Substitutions in a nanobody against a PilZ domain-containing protein

The target is a PilZ domain-containing protein from Hyphomicrobiales, or possibly one domain of it: MARVKPPQERRREERQRTRLRSGKIVNLDGRFVVECQFIDIAPHGAKIRVREALYMPERFWLFDDHYARALLARLAWRKGREFGVEFIIDPTVIPLDEERLAHLAGKYYSL

The starting nanobody, numbered sequentially along its chain, is: QVQLAETGGGLVQPGGARTLSCAASESILSLILMGWYRQAPGKPRELVAEINVGGYATYGDSLKGRFTISRDNAANTVNLQMNNLAPEDTALYYCNALRQYKLIITEYWGQGTQVTVSS

Every structure and binding effect described here is computed, and none is measured.

How do G54E in CDR2 and L103Y in CDR3 affect the starting design?

Result: The mutant is predicted to bind better and becomes the incumbent. Binder Gly54 has no steady contact, whereas Glu54 grazes target Val93. Binder Leu103 packs on target Ile94 and Leu104 and makes a backbone hydrogen bond to Trp61; Tyr103 instead lies against Arg100 in a target helix. An aromatic ring can pair well with arginine, but either substitution could supply the gain.

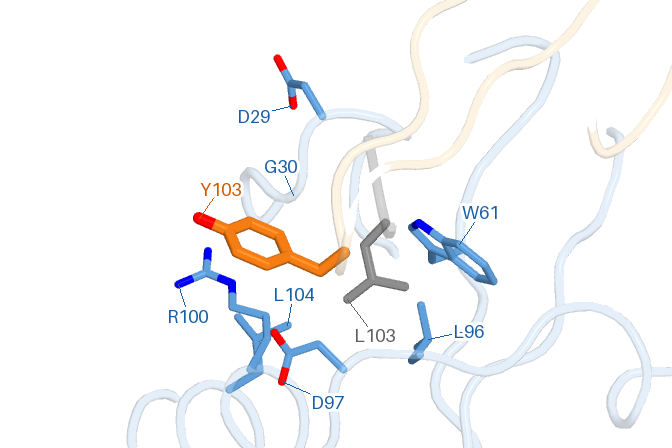
L103Y, with the old side chain in gray, the new in orange, and target residues including Trp61, Arg100 and Leu104 in blue. The close-ups each come from a single predicted structure, whose polar contacts are dashed; the description keeps to bonds found in a majority of the models.

What happens with E50A and T58V in CDR2, plus Q100K and Y103N in CDR3?

Result: The predicted effect is strongly negative, and no reliable complex emerges. In the incumbent, binder Glu50 forms a salt bridge with target Arg74, which alanine cannot make, and asparagine lacks the ring that Tyr103 sets against target Arg100. These losses may matter more than the changes at binder Thr58, which has no steady contact, and Gln100, which only brushes target Trp61, Ile94 and Leu96.

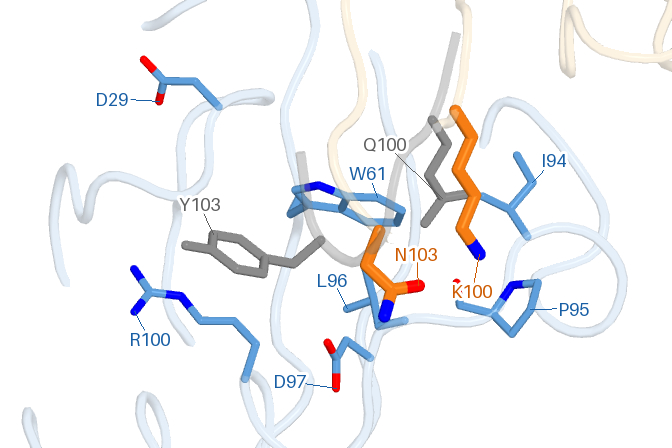
Y103N and Q100K laid onto the incumbent's pose, with target Trp61, Ile94, Leu96 and Arg100.

What do L31F in CDR1 and K102G in CDR3 do?

Result: The pair is computed to be favorable and is carried forward. Binder residue 31 has no steady contact before or after. Neither has Lys102, while Gly102 lightly touches target Ile94, and framework Tyr37 gains packing on target Arg59. Glycine may let CDR3 settle differently, but the contacts explain little.

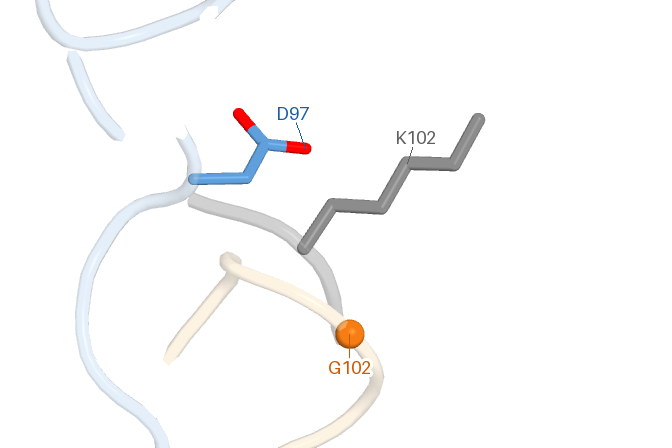
K102G, shown with target Asp97.

How does the incumbent respond to L98F and I104E, both in CDR3?

Result: This mutant is predicted to bind much worse, and its placement is uncertain. Binder Leu98 packs on target Arg59, where a phenyl ring may fit poorly. Binder Ile104 rests on target Asp29, so glutamate could bring two negative charges together.

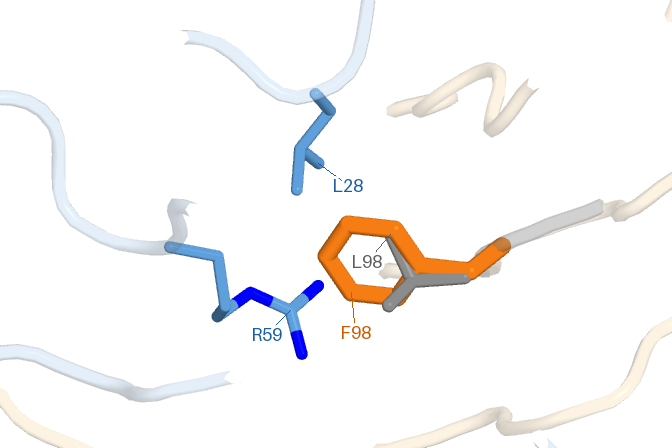
L98F on the incumbent's pose, with target Leu28 and Arg59.

What follows from E50R in CDR2 with N96K, Y103K and I104M in CDR3?

Result: The set is predicted to be severely damaging, leaving no dependable pose. Binder Glu50 pairs with target Arg74, Asn96 hydrogen-bonds to target Arg59, and Tyr103 by now packs on target Leu96 and Arg100. Each gives way to a positive side chain, so repulsion from the arginines is plausible. Replacing Ile104 may also disturb the packing on target Asp29.

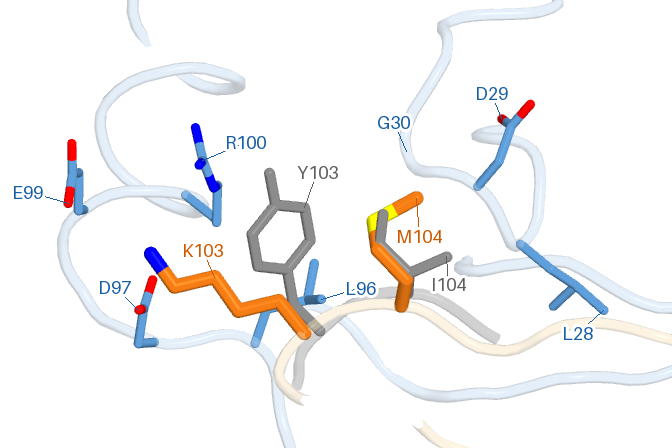
Y103K and I104M on the incumbent's pose, with target Asp29, Leu96 and Arg100.

What is the effect of T58S with Y103I?

Result: The pair is predicted to be tolerated, with essentially no change, and the incumbent stays. Binder residue 58 makes no steady contact in either form. Ile103 trades the tyrosine's packing on target Leu96 and Arg100 for packing on Trp61 and Leu104, plus a backbone hydrogen bond to Trp61. A sizeable aliphatic side chain therefore seems able to stand in for the ring.

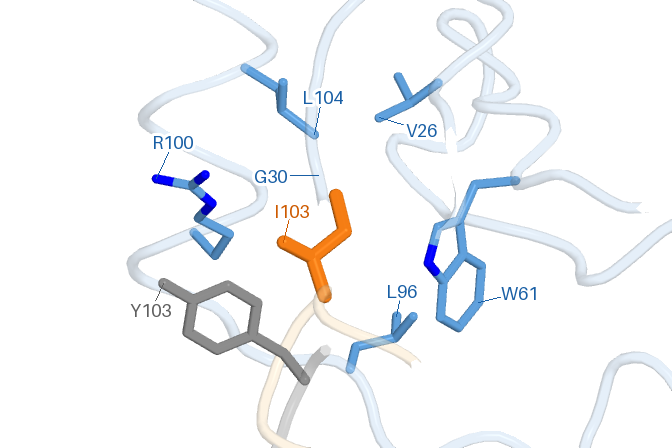
Y103I, with target Trp61, Leu96, Arg100 and Leu104.

How do N52K and E54T in CDR2 fare alongside L98Q and Y103D in CDR3?

Result: They are computed to be highly unfavorable, and the complex cannot be placed with confidence. Binder Asn52 packs against and hydrogen-bonds to target Asp90, while Glu54 only skims target Thr92. The likelier cost lies in CDR3, where polar side chains replace Leu98 on target Arg59 and Tyr103 on target Leu96 and Arg100. Aspartate could attract an arginine, but it offers little surface for packing.

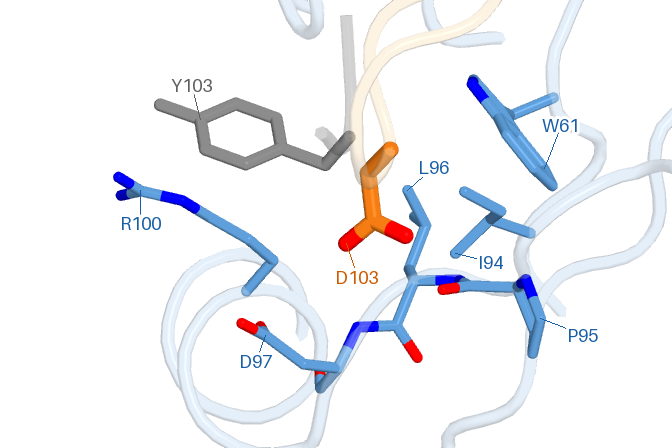
Y103D on the incumbent's pose, with target Trp61, Leu96, Asp97 and Arg100.

What comes of N52T and V53I in CDR2 with R99L and Q100L in CDR3?

Result: The combination is predicted to be highly advantageous and becomes the incumbent. Binder Gln100, which had come to pack on target Ile94 and hydrogen-bond to its backbone, gives way to a leucine that packs on target Trp61, a natural hydrophobic partner. Thr52 gives up the bond to target Asp90 and just reaches Ile88 and Ile89. Binder residue 53 loses a faint touch on target Thr92, and residue 99 still has no steady contact.

Elsewhere, binder Ile32, Glu54 and Tyr103 gain packing on target Ile89, Val93 and His103, respectively. Binder Arg45 loses its salt bridge to target Glu58, but binder Asp61 is no longer close to the like charge of target Glu86. Better nonpolar packing may outweigh the lost polar bonds, though no single substitution can take the credit.

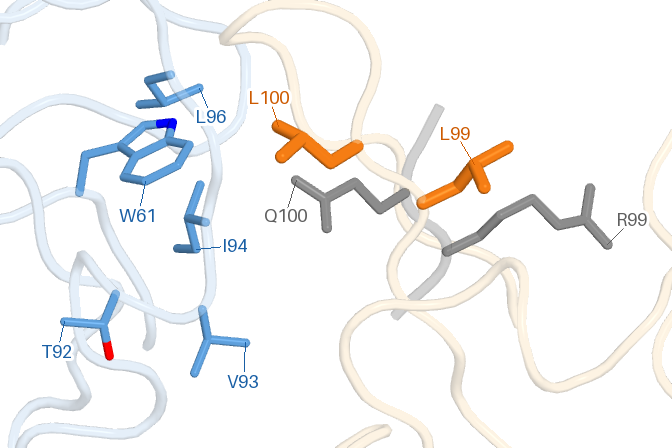
Q100L and R99L, with target Trp61, Val93, Ile94 and Leu96.

What happens when T58S accompanies L100Q, a return to glutamine?

Result: Predicted binding is much worse. Binder residue 58 again has no steady contact. Gln100 leaves target Trp61 and only grazes Leu96, and binder Tyr103 loses its packing on target Leu104. Since T58S appeared earlier in a tolerated mutant, the loss of leucine is the probable cause.

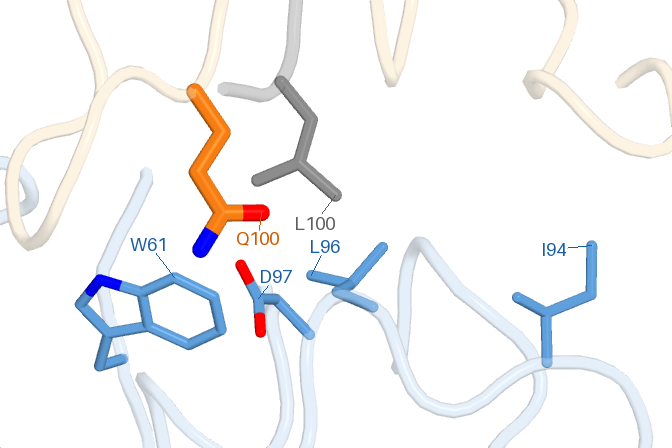
L100Q, with target Trp61, Ile94 and Leu96.

What about L98M with I104T?

Result: The predicted effect is sharply negative, with no trustworthy pose. Binder Leu98 and Ile104 pack on target Arg59 and Asp29, respectively. Methionine is hydrophobic but unbranched, and threonine is branched but smaller and polar, so the exact shape at one or both positions may matter.

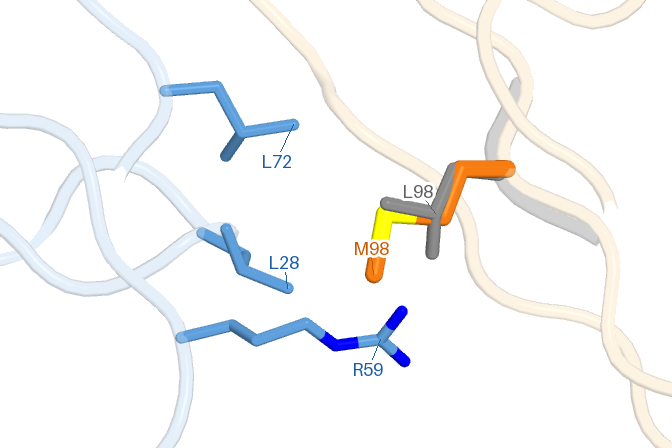
L98M on the incumbent's pose, with target Leu28, Arg59 and Leu72.

How do I32T and L33S in CDR1 combine with G102Q and I104L in CDR3?

Result: The mutant is computed to be very unfavorable, and it adopts a different pose. Binder Ile32 and Leu33 pack on target Ile89 and Ile88, but Thr32 merely brushes target His66 and Ser33 has no steady partner. Binder residue 102 moves from light contact with target Leu96 and Arg100 to a backbone hydrogen bond with Arg21, and residue 104 moves from target Asp29 to Thr18 and Leu20. Losing the hydrophobic CDR1 contacts may help unseat the nanobody.

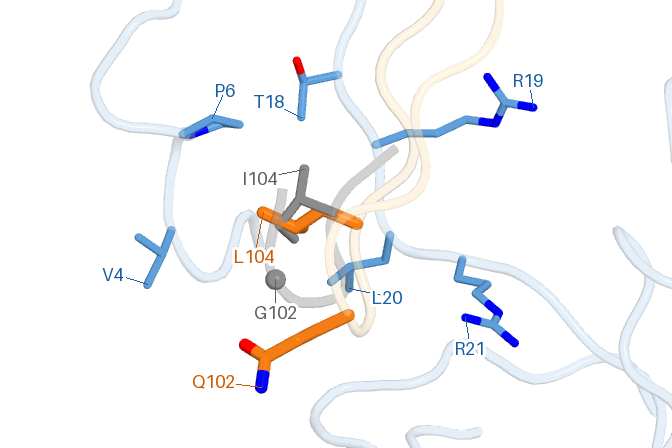
I104L and G102Q, with the old binder laid onto the new pose and target Thr18, Leu20 and Arg21.

What do Y103S and I104P do to CDR3?

Result: They are predicted to be very damaging, and no convincing complex forms. Binder Tyr103 now packs on target Gly30, Arg100, His103 and Leu104, with a hydrogen bond to His103 and a backbone one to Trp61. Serine is too small to span that surface. Proline replaces Ile104 on target Asp29 and may also distort the neighboring backbone.

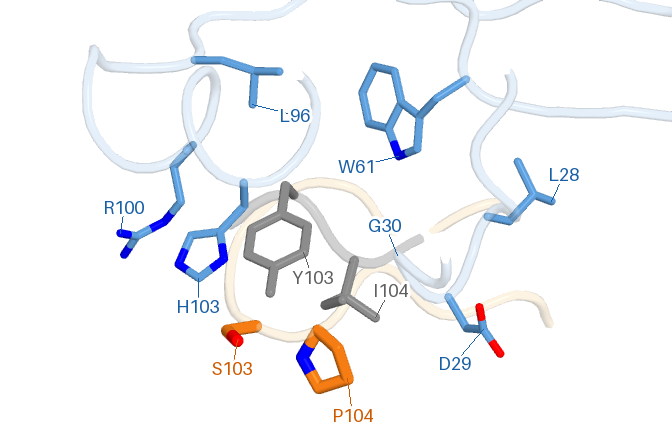
Y103S and I104P on the incumbent's pose, with target Asp29, Trp61, Arg100 and His103.

How does G102Y with Y103H compare?

Result: This mutant is predicted to bind far worse, without a well-defined pose. Binder Gly102 lightly contacts target Leu96 and Arg100, where tyrosine might crowd the interface or alter the loop. Histidine keeps a ring at binder position 103, but a smaller, more polar one that may not reproduce the tyrosine's broad packing.

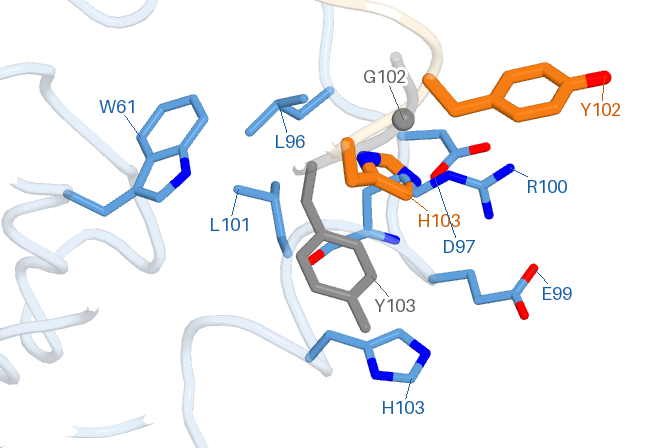
Y103H and G102Y on the incumbent's pose, with target Trp61, Leu96, Arg100 and His103.

What is the outcome of T58V, L98Y, G102Y and I105V?

Result: Together they are computed to be strongly unfavorable, and the binding mode is unresolved. Binder Thr58 has no steady contact to lose. The tyrosines add bulk where Leu98 meets target Arg59 and Gly102 approaches target Leu96 and Arg100. Binder Ile105 packs on target Leu28 and Trp61 and shares a backbone-to-backbone hydrogen bond with Leu28; valine could keep that bond but would fill less space.

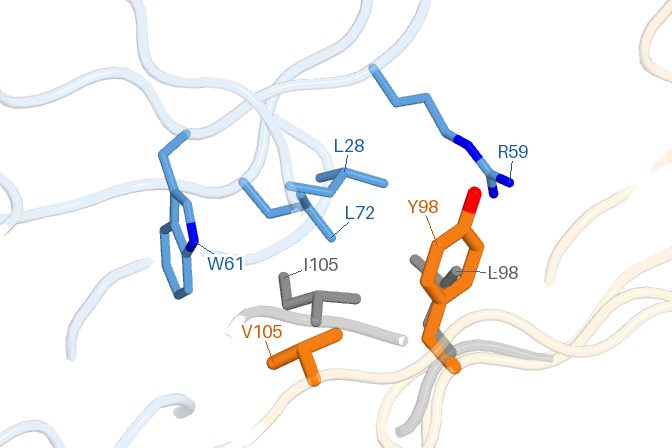
I105V and L98Y on the incumbent's pose, with target Leu28, Arg59, Trp61 and Leu72.

What happens with I32M, E50Y, E54F and G102L?

Result: A large negative effect is predicted, with no reliable placement. Tyrosine cannot keep binder Glu50's salt bridge to target Arg74. The other substitutions reshape Ile32 on target Ile89, Glu54 on target Val93, and Gly102 near target Leu96 and Arg100. Added hydrophobic bulk does not seem to help in itself.

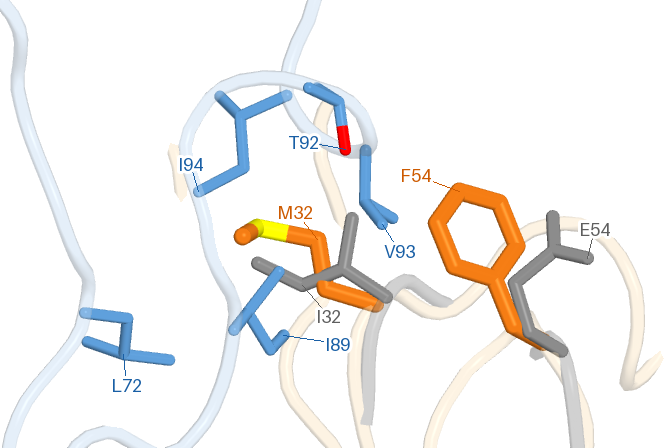
E54F and I32M on the incumbent's pose, with target Ile89, Thr92 and Val93.

How do L98D and E107W, both in CDR3, fare?

Result: The pair is predicted to be heavily damaging and yields no credible pose. Both original residues engage target Arg59, Leu98 through packing and Glu107 through a salt bridge. Moving the negative charge to binder position 98 apparently cannot make up for dismantling that arrangement.

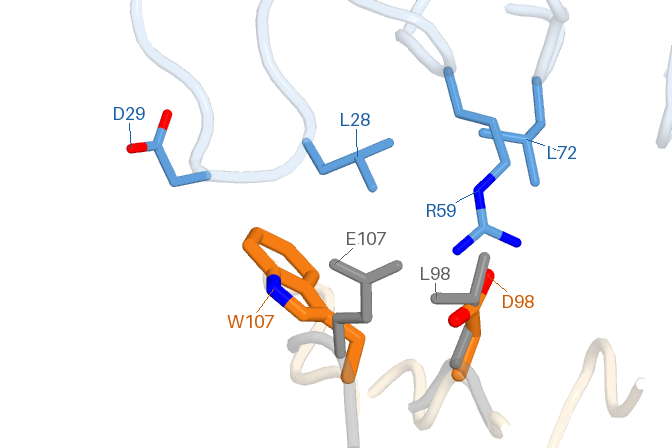
E107W and L98D on the incumbent's pose, with target Leu28, Asp29 and Arg59.

What do E50D and L100R change?

Result: Binding is predicted to be much worse. Binder Asp50 keeps the salt bridge to target Arg74, and binder Arg100 still packs on target Trp61 while adding Ile94, so the contacts alone do not explain the drop. Placing a charge on that hydrophobic patch may be costly, or the shorter acid may strain the bridge.

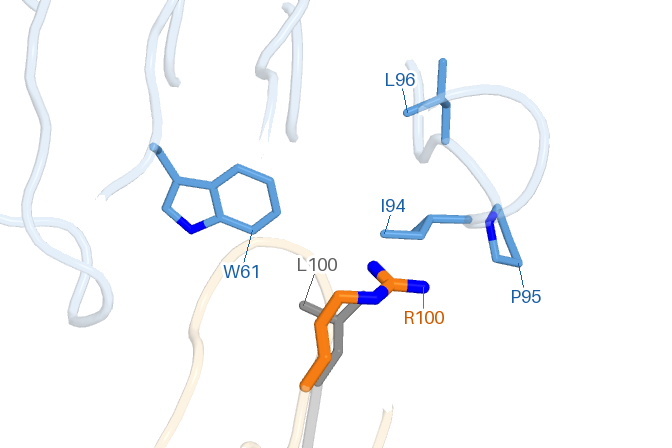
L100R, with target Trp61, Ile94, Pro95 and Leu96.

The best design overall carries L31F, N52T, V53I, G54E, R99L, Q100L, K102G and L103Y. It is predicted to bind far better than the start, with a confidently modelled interface. Its sequence is: QVQLAETGGGLVQPGGARTLSCAASESILSFILMGWYRQAPGKPRELVAEITIEGYATYGDSLKGRFTISRDNAANTVNLQMNNLAPEDTALYYCNALLLYGYIITEYWGQGTQVTVSS

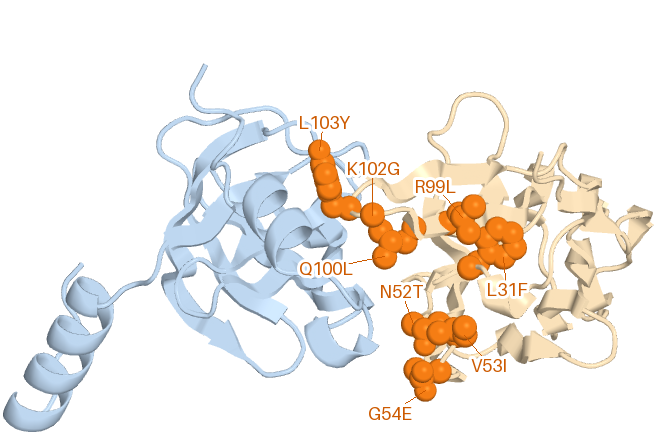
The whole final complex, with the target in pale blue, the binder in pale orange, and side chains that differ from the start as orange spheres.

The predictions favor hydrophobic CDR3 side chains around target Trp61: leucine rather than glutamine at binder position 100, and isoleucine at 105, which also packs and pairs its backbone with target Leu28. Position 103 suits a sizeable, largely nonpolar residue, with tyrosine reaching the target helix at Arg100, His103 and Leu104, and isoleucine tolerated in an earlier incumbent. In CDR1, Ile32 and Leu33 cover target Ile89 and Ile88, while Glu54 in CDR2 rests on target Val93.

The modelled interface also meets the target's arginines with acids and hydrogen-bonding groups. Binder Glu50 pairs with Arg74, and binder Tyr37, Asn96 and Glu107 surround Arg59, with Leu98 packed against it.

The predictions argue against positive charges facing those arginines, small or charged residues at binder position 103, and polar replacements at 32, 33 and 100. They favor keeping Leu98, Gly102 and, against target Asp29, Ile104, since every mutant that replaces one of them fares much worse. All substitutions are tested in groups, so these preferences for individual positions remain inferences.